# Reshaping a minibinder for the tRNA methyltransferase TrmO

An aspartate stood out in the site on TrmO, the tRNA (N6-threonylcarbamoyladenosine(37)-N6)-methyltransferase, offering hydrogen bonds amid loops rich in aromatic rings. A 63-residue minibinder with three helices was modelled against this surface.

Target sequence: MELKEIGKINVEGEEMFLQINKEYIRGIQGLGDFSHIDVLWWFDKCDNNESRRVIEVKKPYKKAPERLGIFSTRSPERPNPIALSITEITHIDYDNGRIYITYIDAMNNSSIVDIKPYTPSIERVEKPNVPKWCSHWPVSYEKAGDFDWENEFLF

Starting binder: SKKKLRRQMHSLVEYLVDNADKMSKEEKKEIFKEFVKLYKELSGNGDGIFPFNFFNIMYPYLQ

Computed backbone of the complex, before any changes:
Amino acid sequence: MELKEIGKINVEGEEMFLQINKEYIRGIQGLGDFSHIDVLWWFDKCDNNESRRVIEVKKPYKKAPERLGIFSTRSPERPNPIALSITEITHIDYDNGRIYITYIDAMNNSSIVDIKPYTPSIERVEKPNVPKWCSHWPVSYEKAGDFDWENEFLF
Amino acid sequence: SKKKLRRQMHSLVEYLVDNADKMSKEEKKEIFKEFVKLYKELSGNGDGIFPFNFFNIMYPYLQ
Repeated sequence: MELKEIGKINVEGEEMFLQINKEYIRGIQGLGDFSHIDVLWWFDKCDNNESRRVIEVKKPYKKAPERLGIFSTRSPERPNPIALSITEITHIDYDNGRIYITYIDAMNNSSIVDIKPYTPSIERVEKPNVPKWCSHWPVSYEKAGDFDWENEFLF
Repeated sequence: SKKKLRRQMHSLVEYLVDNADKMSKEEKKEIFKEFVKLYKELSGNGDGIFPFNFFNIMYPYLQ
């Protein structure tokens, strides 16, 4: 199984944007009518044998069990160091294949694996259940910025 | 100014990731404290940013 890099994340300079590789630019047609997108990107600093062998993690959050399987976390140390970010499109330069965005929590020059439009029908579960150890986390992206994440993680 | 704060926040994460093996535990914690300060300033201004990946990225380096 092989992944194709479809573009690169640019977070240097005045504006953040996703630079789409020339052969894939036509694939972003219609994307500008969505306000939000999912960006799957590659965290290359964990693309090594040691990091990619991680399948369990010791208590990453204060209320978590002593051990969690890596797929119950968002840790970049995992078999495939793919990260997921949701971001808002400000505009698209279709001629140059640049998707300008408000913010992304990604490393500069990270490879983009895939982009999907945010669609509420698939992605917004109205009444999800989560384990007690994260049931106090904010219920939406818009509310998450006000939560005390500093004290949630065990550093 | 908020674009500047976001760039500073990203630079701290990049610096930690690139230099962790050369830093003391105390130096790493100072980077994290400065990151949190910038994050709280951006959140307090109603920007609504949520750098969850950065918290998860820094975790293994701060161990």

All structures and binding outcomes here were computed predictions, not measurements.

The aspartate, target D105, hydrogen-bonded to N53 and the backbone of F52 in binder helix 3. Helix 1 lay against target Y103 and M107, while helices 2 and 3 shared the region around target W149, F153 and F155. Each design made swaps in the template, meaning the best binder so far, initially the starting sequence.

## Design 1: F50N/F52G

With F50N/F52G in place, predicted binding was about the same as for the template. N50 traded contact with target A144 and W149 for a hydrogen bond to the Y141 backbone. G52 lost all the ring's packing but kept its backbone bond to target D105. The contacts did not explain why removing so much surface cost so little.

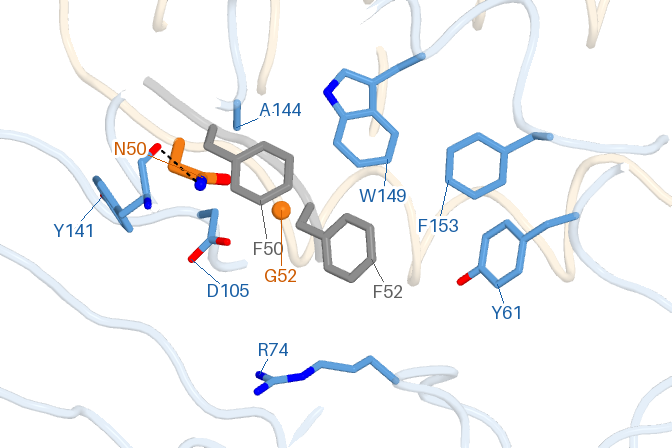
F50N/F52G is shown near target D105, Y141 and W149, with old side chains gray, new ones orange and target residues blue. Each close-up shows one of several predicted models, with close polar atoms joined by dashes; the text counts only contacts that most of the models share.

## Design 2: S43Y/N56M/Y59W/P60V

Once S43Y/N56M/Y59W/P60V was made, the binder was predicted to bind better, and it became the template. M56 retained target R74 and F153 while adding Y61 and S75. W59 reached target V57 and moved its hydrogen bond from the K58 backbone to that of L154. V60 added target P76, whereas Y43 lost serine's bond to target G145. Broader nonpolar packing along helix 3 probably helped, although no swap was isolated.

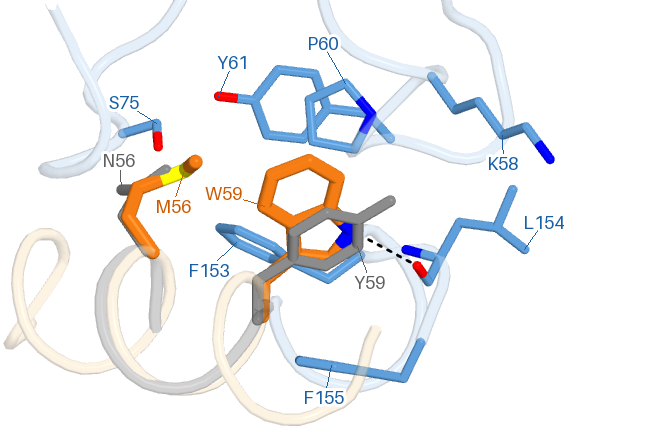
Y59W and N56M are shown with target P60, Y61, S75 and L154.

## Design 3: I49P/F50N/F55L/W59Y

The I49P/F50N/F55L/W59Y mutant was classed as neutral for predicted affinity. P49 and N50 both gained target Y141, though position 50 lost W149. Y59 restored the bond to the target K58 backbone but gave up V57 and L154. L55 touched target W149 and F153 as phenylalanine had, suggesting that a ring was unnecessary there.

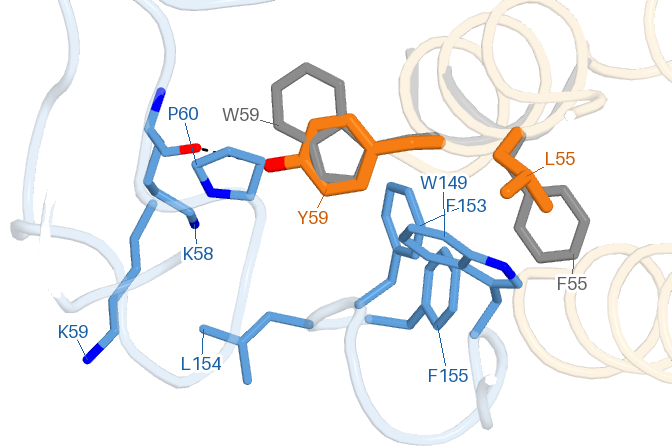
W59Y and F55L are shown with target K58, W149, F153 and F155.

## Design 4: Y43D/F55M

The model suggested that Y43D/F55M might well bind as tightly as the template. Y43 had only grazed target Y103; D43 met G145 but brought its negative charge near target D146. M55 exchanged target W149 for F155 and kept F153, so a flexible nonpolar chain appeared acceptable among these rings.

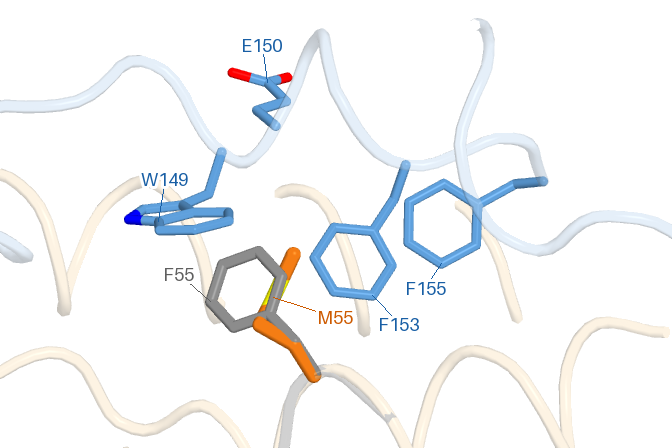
F55M is shown with target W149, F153 and F155.

## Design 5: K3Y/Y39K/F55L/Y61L

The K3Y/Y39K/F55L/Y61L variant was expected to bind just as tightly as the template. Y3, like lysine, scarcely reached target E14, and L55 again preserved its aromatic partners. K39 gained a hydrogen bond to the target G145 backbone while L61 lost target F43, changes that may have offset each other.

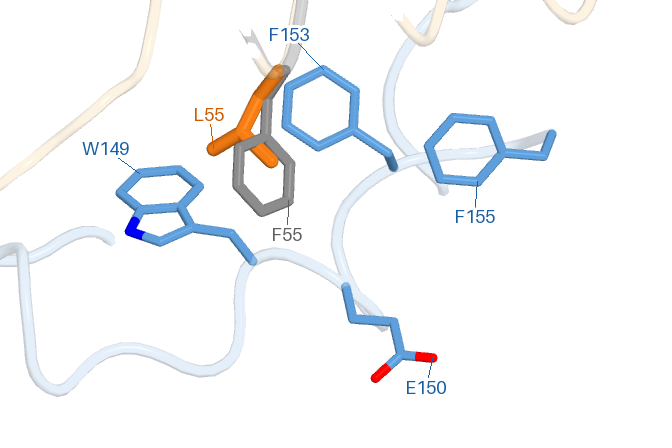
F55L is shown with target W149, E150 and F153.

## Design 6: F50H/M58Q

F50H/M58Q was evaluated, and the prediction was strongly unfavorable. H50 kept target W149 but exchanged A144 for W137. Position 58, formerly brushing target F155, now hydrogen-bonded to target Y61. The whole binder shifted, separating its R6 from target Y103 and its V17 from target F43 and M107. That disturbance of helix 1 may have outweighed the new bond.

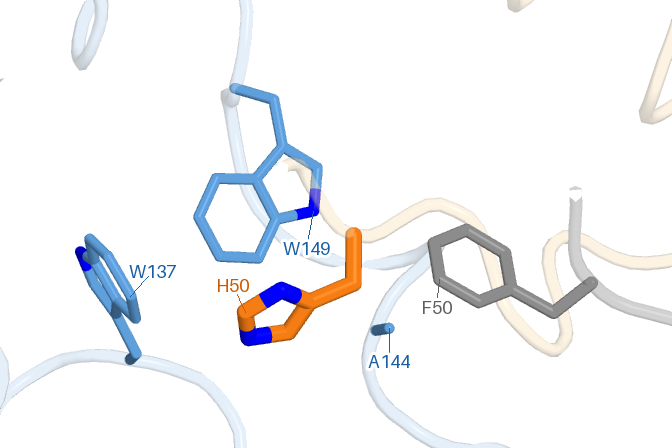
F50H is shown near target W137, A144 and W149, with the old binder laid onto the new pose.

## Design 7: K3M/R6K

With K3M/R6K in place, predicted binding was stronger, and both swaps entered the template. Where K3 had hardly met the target, M3 rested against its E14 and M16. K6 kept arginine's contacts with target M16 and Y103 and hydrogen-bonded to the T102 backbone. Either swap, or both, could have seated the start of helix 1 more firmly.

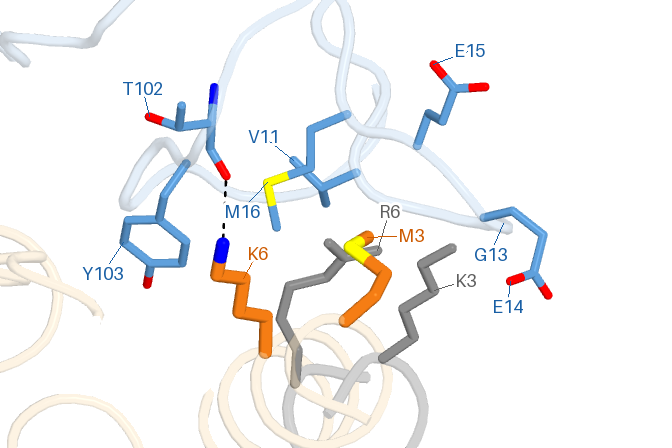
R6K and K3M are shown with target E14, M16, T102 and Y103.

## Design 8: F32V/F55N

Once F32V/F55N was made, the binder was predicted to bind far worse. F32 had covered target E150 and F155, and F55 had covered target W149 and F153. The variant could not be placed reliably, leaving its contacts unknown. Shrinking one nonpolar side chain and making the other polar plausibly undermined the packing against this aromatic patch.

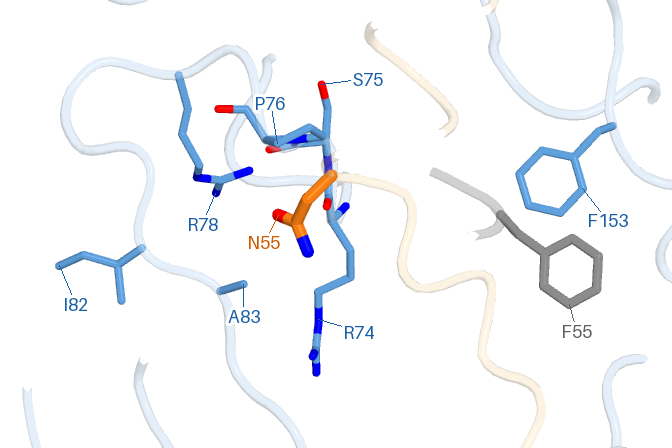
F55N is shown near target R74, P76 and F153, with the variant laid onto the earlier design's pose.

## Design 9: F50S/V60T

The F50S/V60T mutant was classed as lowering predicted affinity. S50 still touched target Y141 but lost the backbone bond to it, along with A144 and W149. T60 retained target P76 and E77, with a hydroxyl replacing one methyl group. A looser loop or added polarity beside the proline could have been responsible.

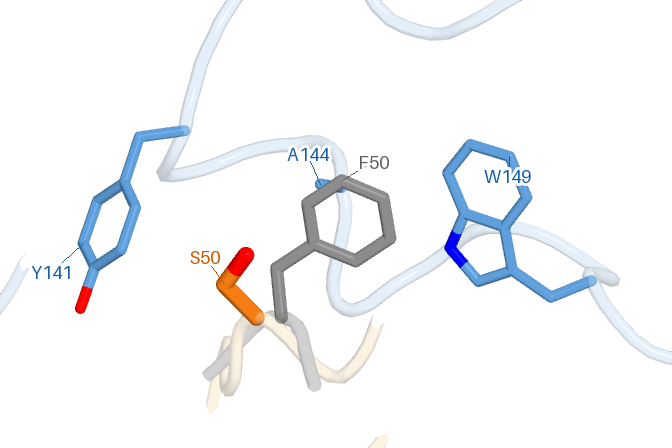
F50S is shown with target Y141, A144 and W149.

## Design 10: H10E/F50K

The model suggested that H10E/F50K might well bind less tightly than the template. H10 had hydrogen-bonded to target Y103 and the backbones of I104 and A106; glutamate gave these up for the N108 backbone. K50 left target A144 and W149 and reached E142. Losing the histidine network was a plausible cost, though inseparable from the loop swap.

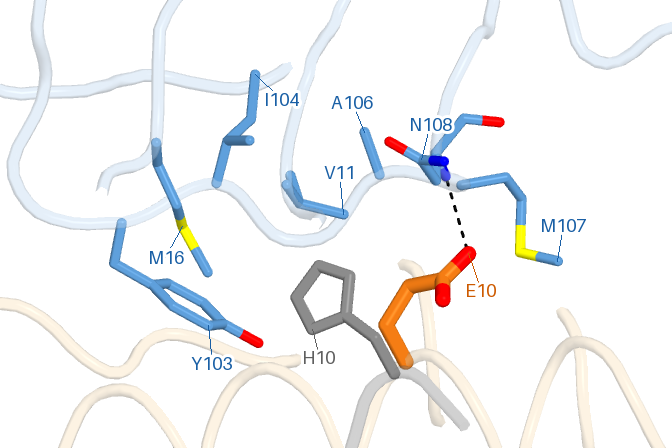
H10E is shown with target Y103, I104, A106 and N108.

## Design 11: R7Y/F50D/F52L/I57Y

The R7Y/F50D/F52L/I57Y variant was expected to bind far more weakly than the template. Y7 lost arginine's bond to the target G13 backbone, D50 retained only target A144, and L52 fell short of target Y61 and W137. Y57 added target M107. Because glycine had been tolerated at position 52 in design 1, losing that ring seemed an insufficient explanation.

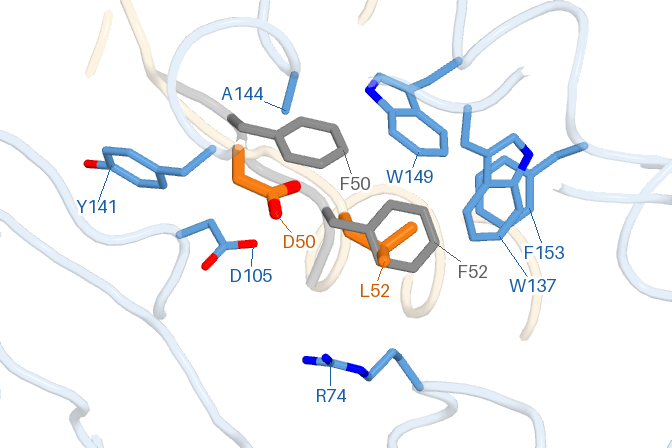
F52L and F50D are shown with target W137, Y141, A144 and W149.

## Design 12: I49V/F50N

I49V/F50N was evaluated, and the prediction was neutral. V49 met target Y103 as isoleucine had. N50 lost target A144 and W149 but hydrogen-bonded to the Y141 backbone. Serine, lysine and aspartate had made no such bond, which might explain asparagine's acceptance, although design 3 had tolerated it without one.

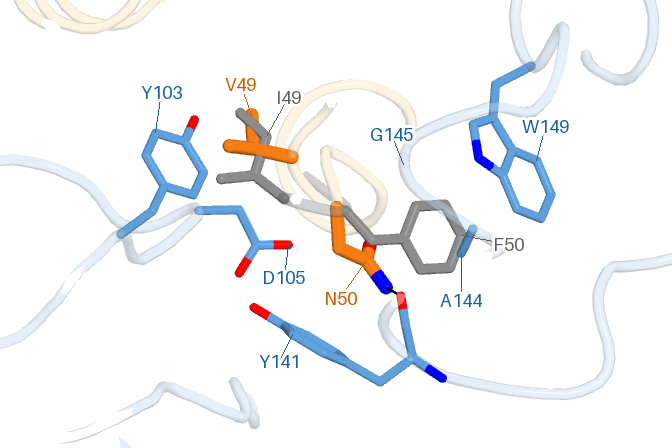
F50N and I49V are shown with target Y103, Y141 and W149.

## Design 13: K40R/F55W/L62F

With K40R/F55W/L62F in place, predicted binding was weaker than for the template. R40 formed salt bridges with target D148 and E150, W55 added target E150 and F155, and F62 stayed against F155. These gains did not explain the outcome. Binder K25 did lose its hold on target F155, so the larger rings may have crowded the target's tail.

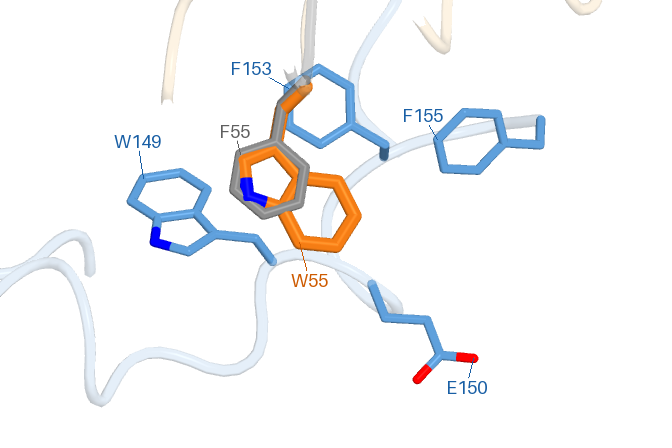
F55W is shown with target W149, E150, F153 and F155.

## Design 14: I57S/L62M

Once I57S/L62M was made, the binder was predicted to bind worse. I57 had spanned target F43 and P76, whereas the small, polar serine reached only F43. M62 preserved the contact with target F155. Lost nonpolar coverage at position 57 was therefore the likelier cause, though it was not tested alone.

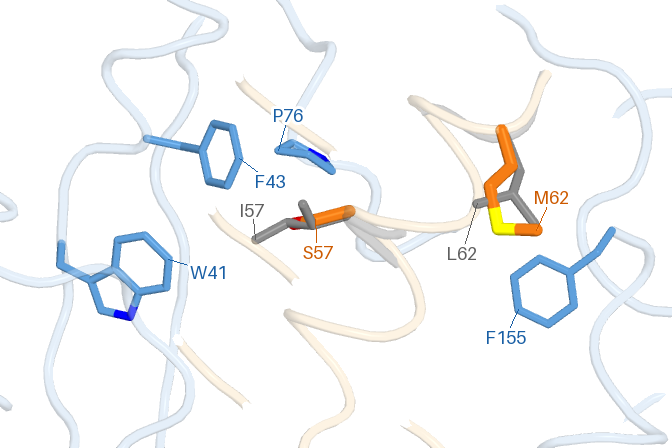
I57S and L62M are shown with target F43, P76 and F155.

## Design 15: K40R/F50A/P51A/N53R

The K40R/F50A/P51A/N53R mutant was classed as reducing predicted affinity. R53 kept asparagine's bonds to target L84 and S85 and formed a salt bridge with D105, but also approached the positive target R74. A50 retained only target Y141, and A51 lost target Y103. Repulsion and thinner loop packing may have outweighed the new salt bridges, including those of R40.

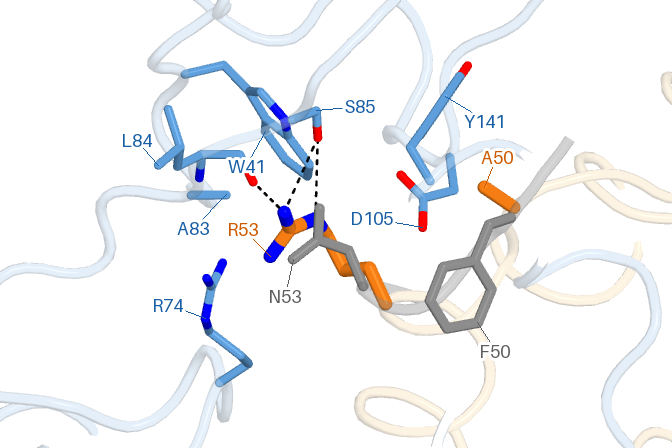
N53R and F50A are shown with target R74, S85, D105 and Y141.

## Design 16: V17I/W59M/Y61A

The model suggested that V17I/W59M/Y61A might well bind less tightly than the template. I17 kept valine's partners. M59 retained target F155 but lost V57, P60, F153 and the bond to the L154 backbone, while A61 no longer reached target F43. The end of helix 3 probably suffered from losing its broad aromatic surfaces.

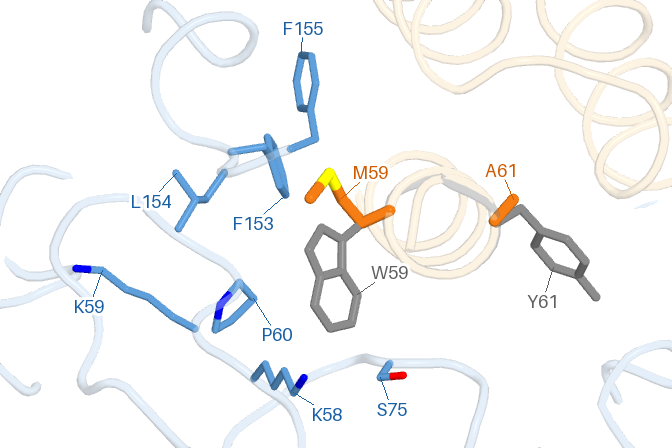
W59M and Y61A are shown with target P60, F153, L154 and F155.

## Design 17: R7F/M9I

The R7F/M9I variant was expected to bind more weakly than the template. F7 spread across target V11 through M16 but lost arginine's bond to the G13 backbone. Position 9 remained marginal, and binder H10 lost its bond to target Y103. This glutamate-rich stretch of the target may have suited a positive hydrogen-bond donor better than a ring.

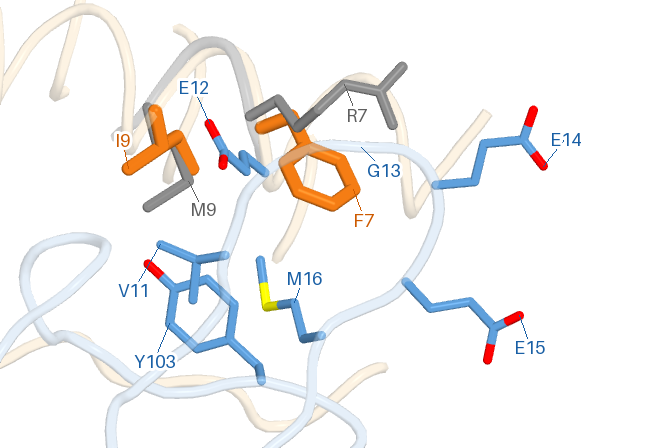
R7F and M9I are shown with target E12, G13, E14, E15 and Y103.

## Design 18: G48S/P51I/F55L

G48S/P51I/F55L was evaluated, and the prediction was favorable, so the swaps were kept. G48 had only skimmed target Y141, whereas S48 touched E142 and hydrogen-bonded to its backbone. I51 retained target Y103, and L55 retained target W149 and F153. Since F55L had appeared in neutral designs, the loop swaps were plausible contributors, but neither was isolated.

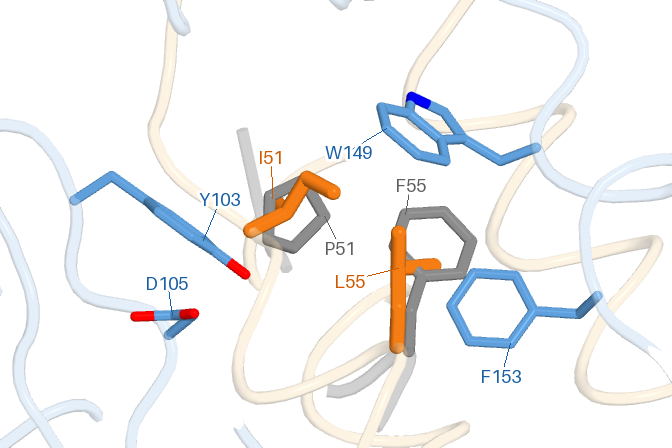
F55L and P51I are shown with target Y103, W149 and F153.

## The final binder

Design 18 was the best overall, with predicted binding far better than at the start. It carried K3M/R6K/S43Y/G48S/P51I/F55L/N56M/Y59W/P60V, accumulated from designs 2, 7 and 18.

Final sequence: SKMKLKRQMHSLVEYLVDNADKMSKEEKKEIFKEFVKLYKELYGNGDSIFIFNFLMIMWVYLQ

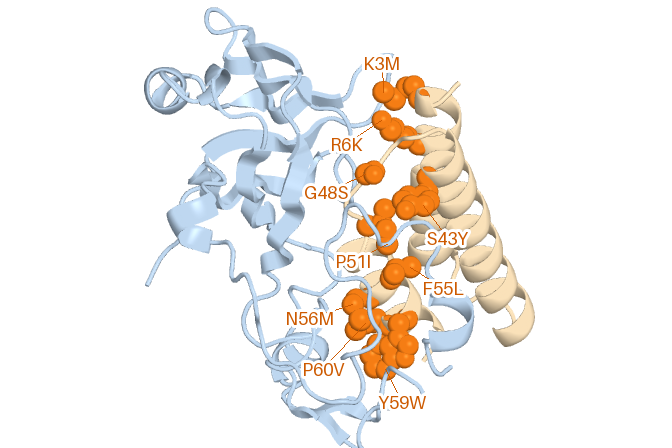
The final complex is shown with the target pale blue, the binder pale orange and side chains that differ from the start as orange spheres.

## What TrmO asked of a binder

The predictions favored a polar anchor surrounded by nonpolar packing. Binder N53 bonded to target L84, S85 and D105, supported by the backbone at position 52. Around it, the preferred helix 3 carried nonpolar side chains at 56, 57 and 60 and an aromatic hydrogen-bond donor at 59. Position 55, which shared the target's aromatic tail with binder F32, accepted leucine, methionine or phenylalanine.

On helix 1, the predictions favored methionine at 3 with lysine at 6, and retention of R7 and H10, whose side chains bonded to target backbone. In the loop they favored serine at 48 with isoleucine at 51. Position 50 accepted phenylalanine or asparagine, and its ring finally lay against target S85, I86, D105 and Y141.

The disfavored designs carried rings at 7, glutamate at 10, other substitutions at 50, arginine at 53, asparagine or tryptophan at 55, serine at 57, or smaller side chains at both 59 and 61. Each of these came with other swaps, so the individual warnings remained inferences. Overall, the predictions favored fitted nonpolar surfaces and hydrogen bonds to the target's loop backbones over added bulk or extra salt bridges.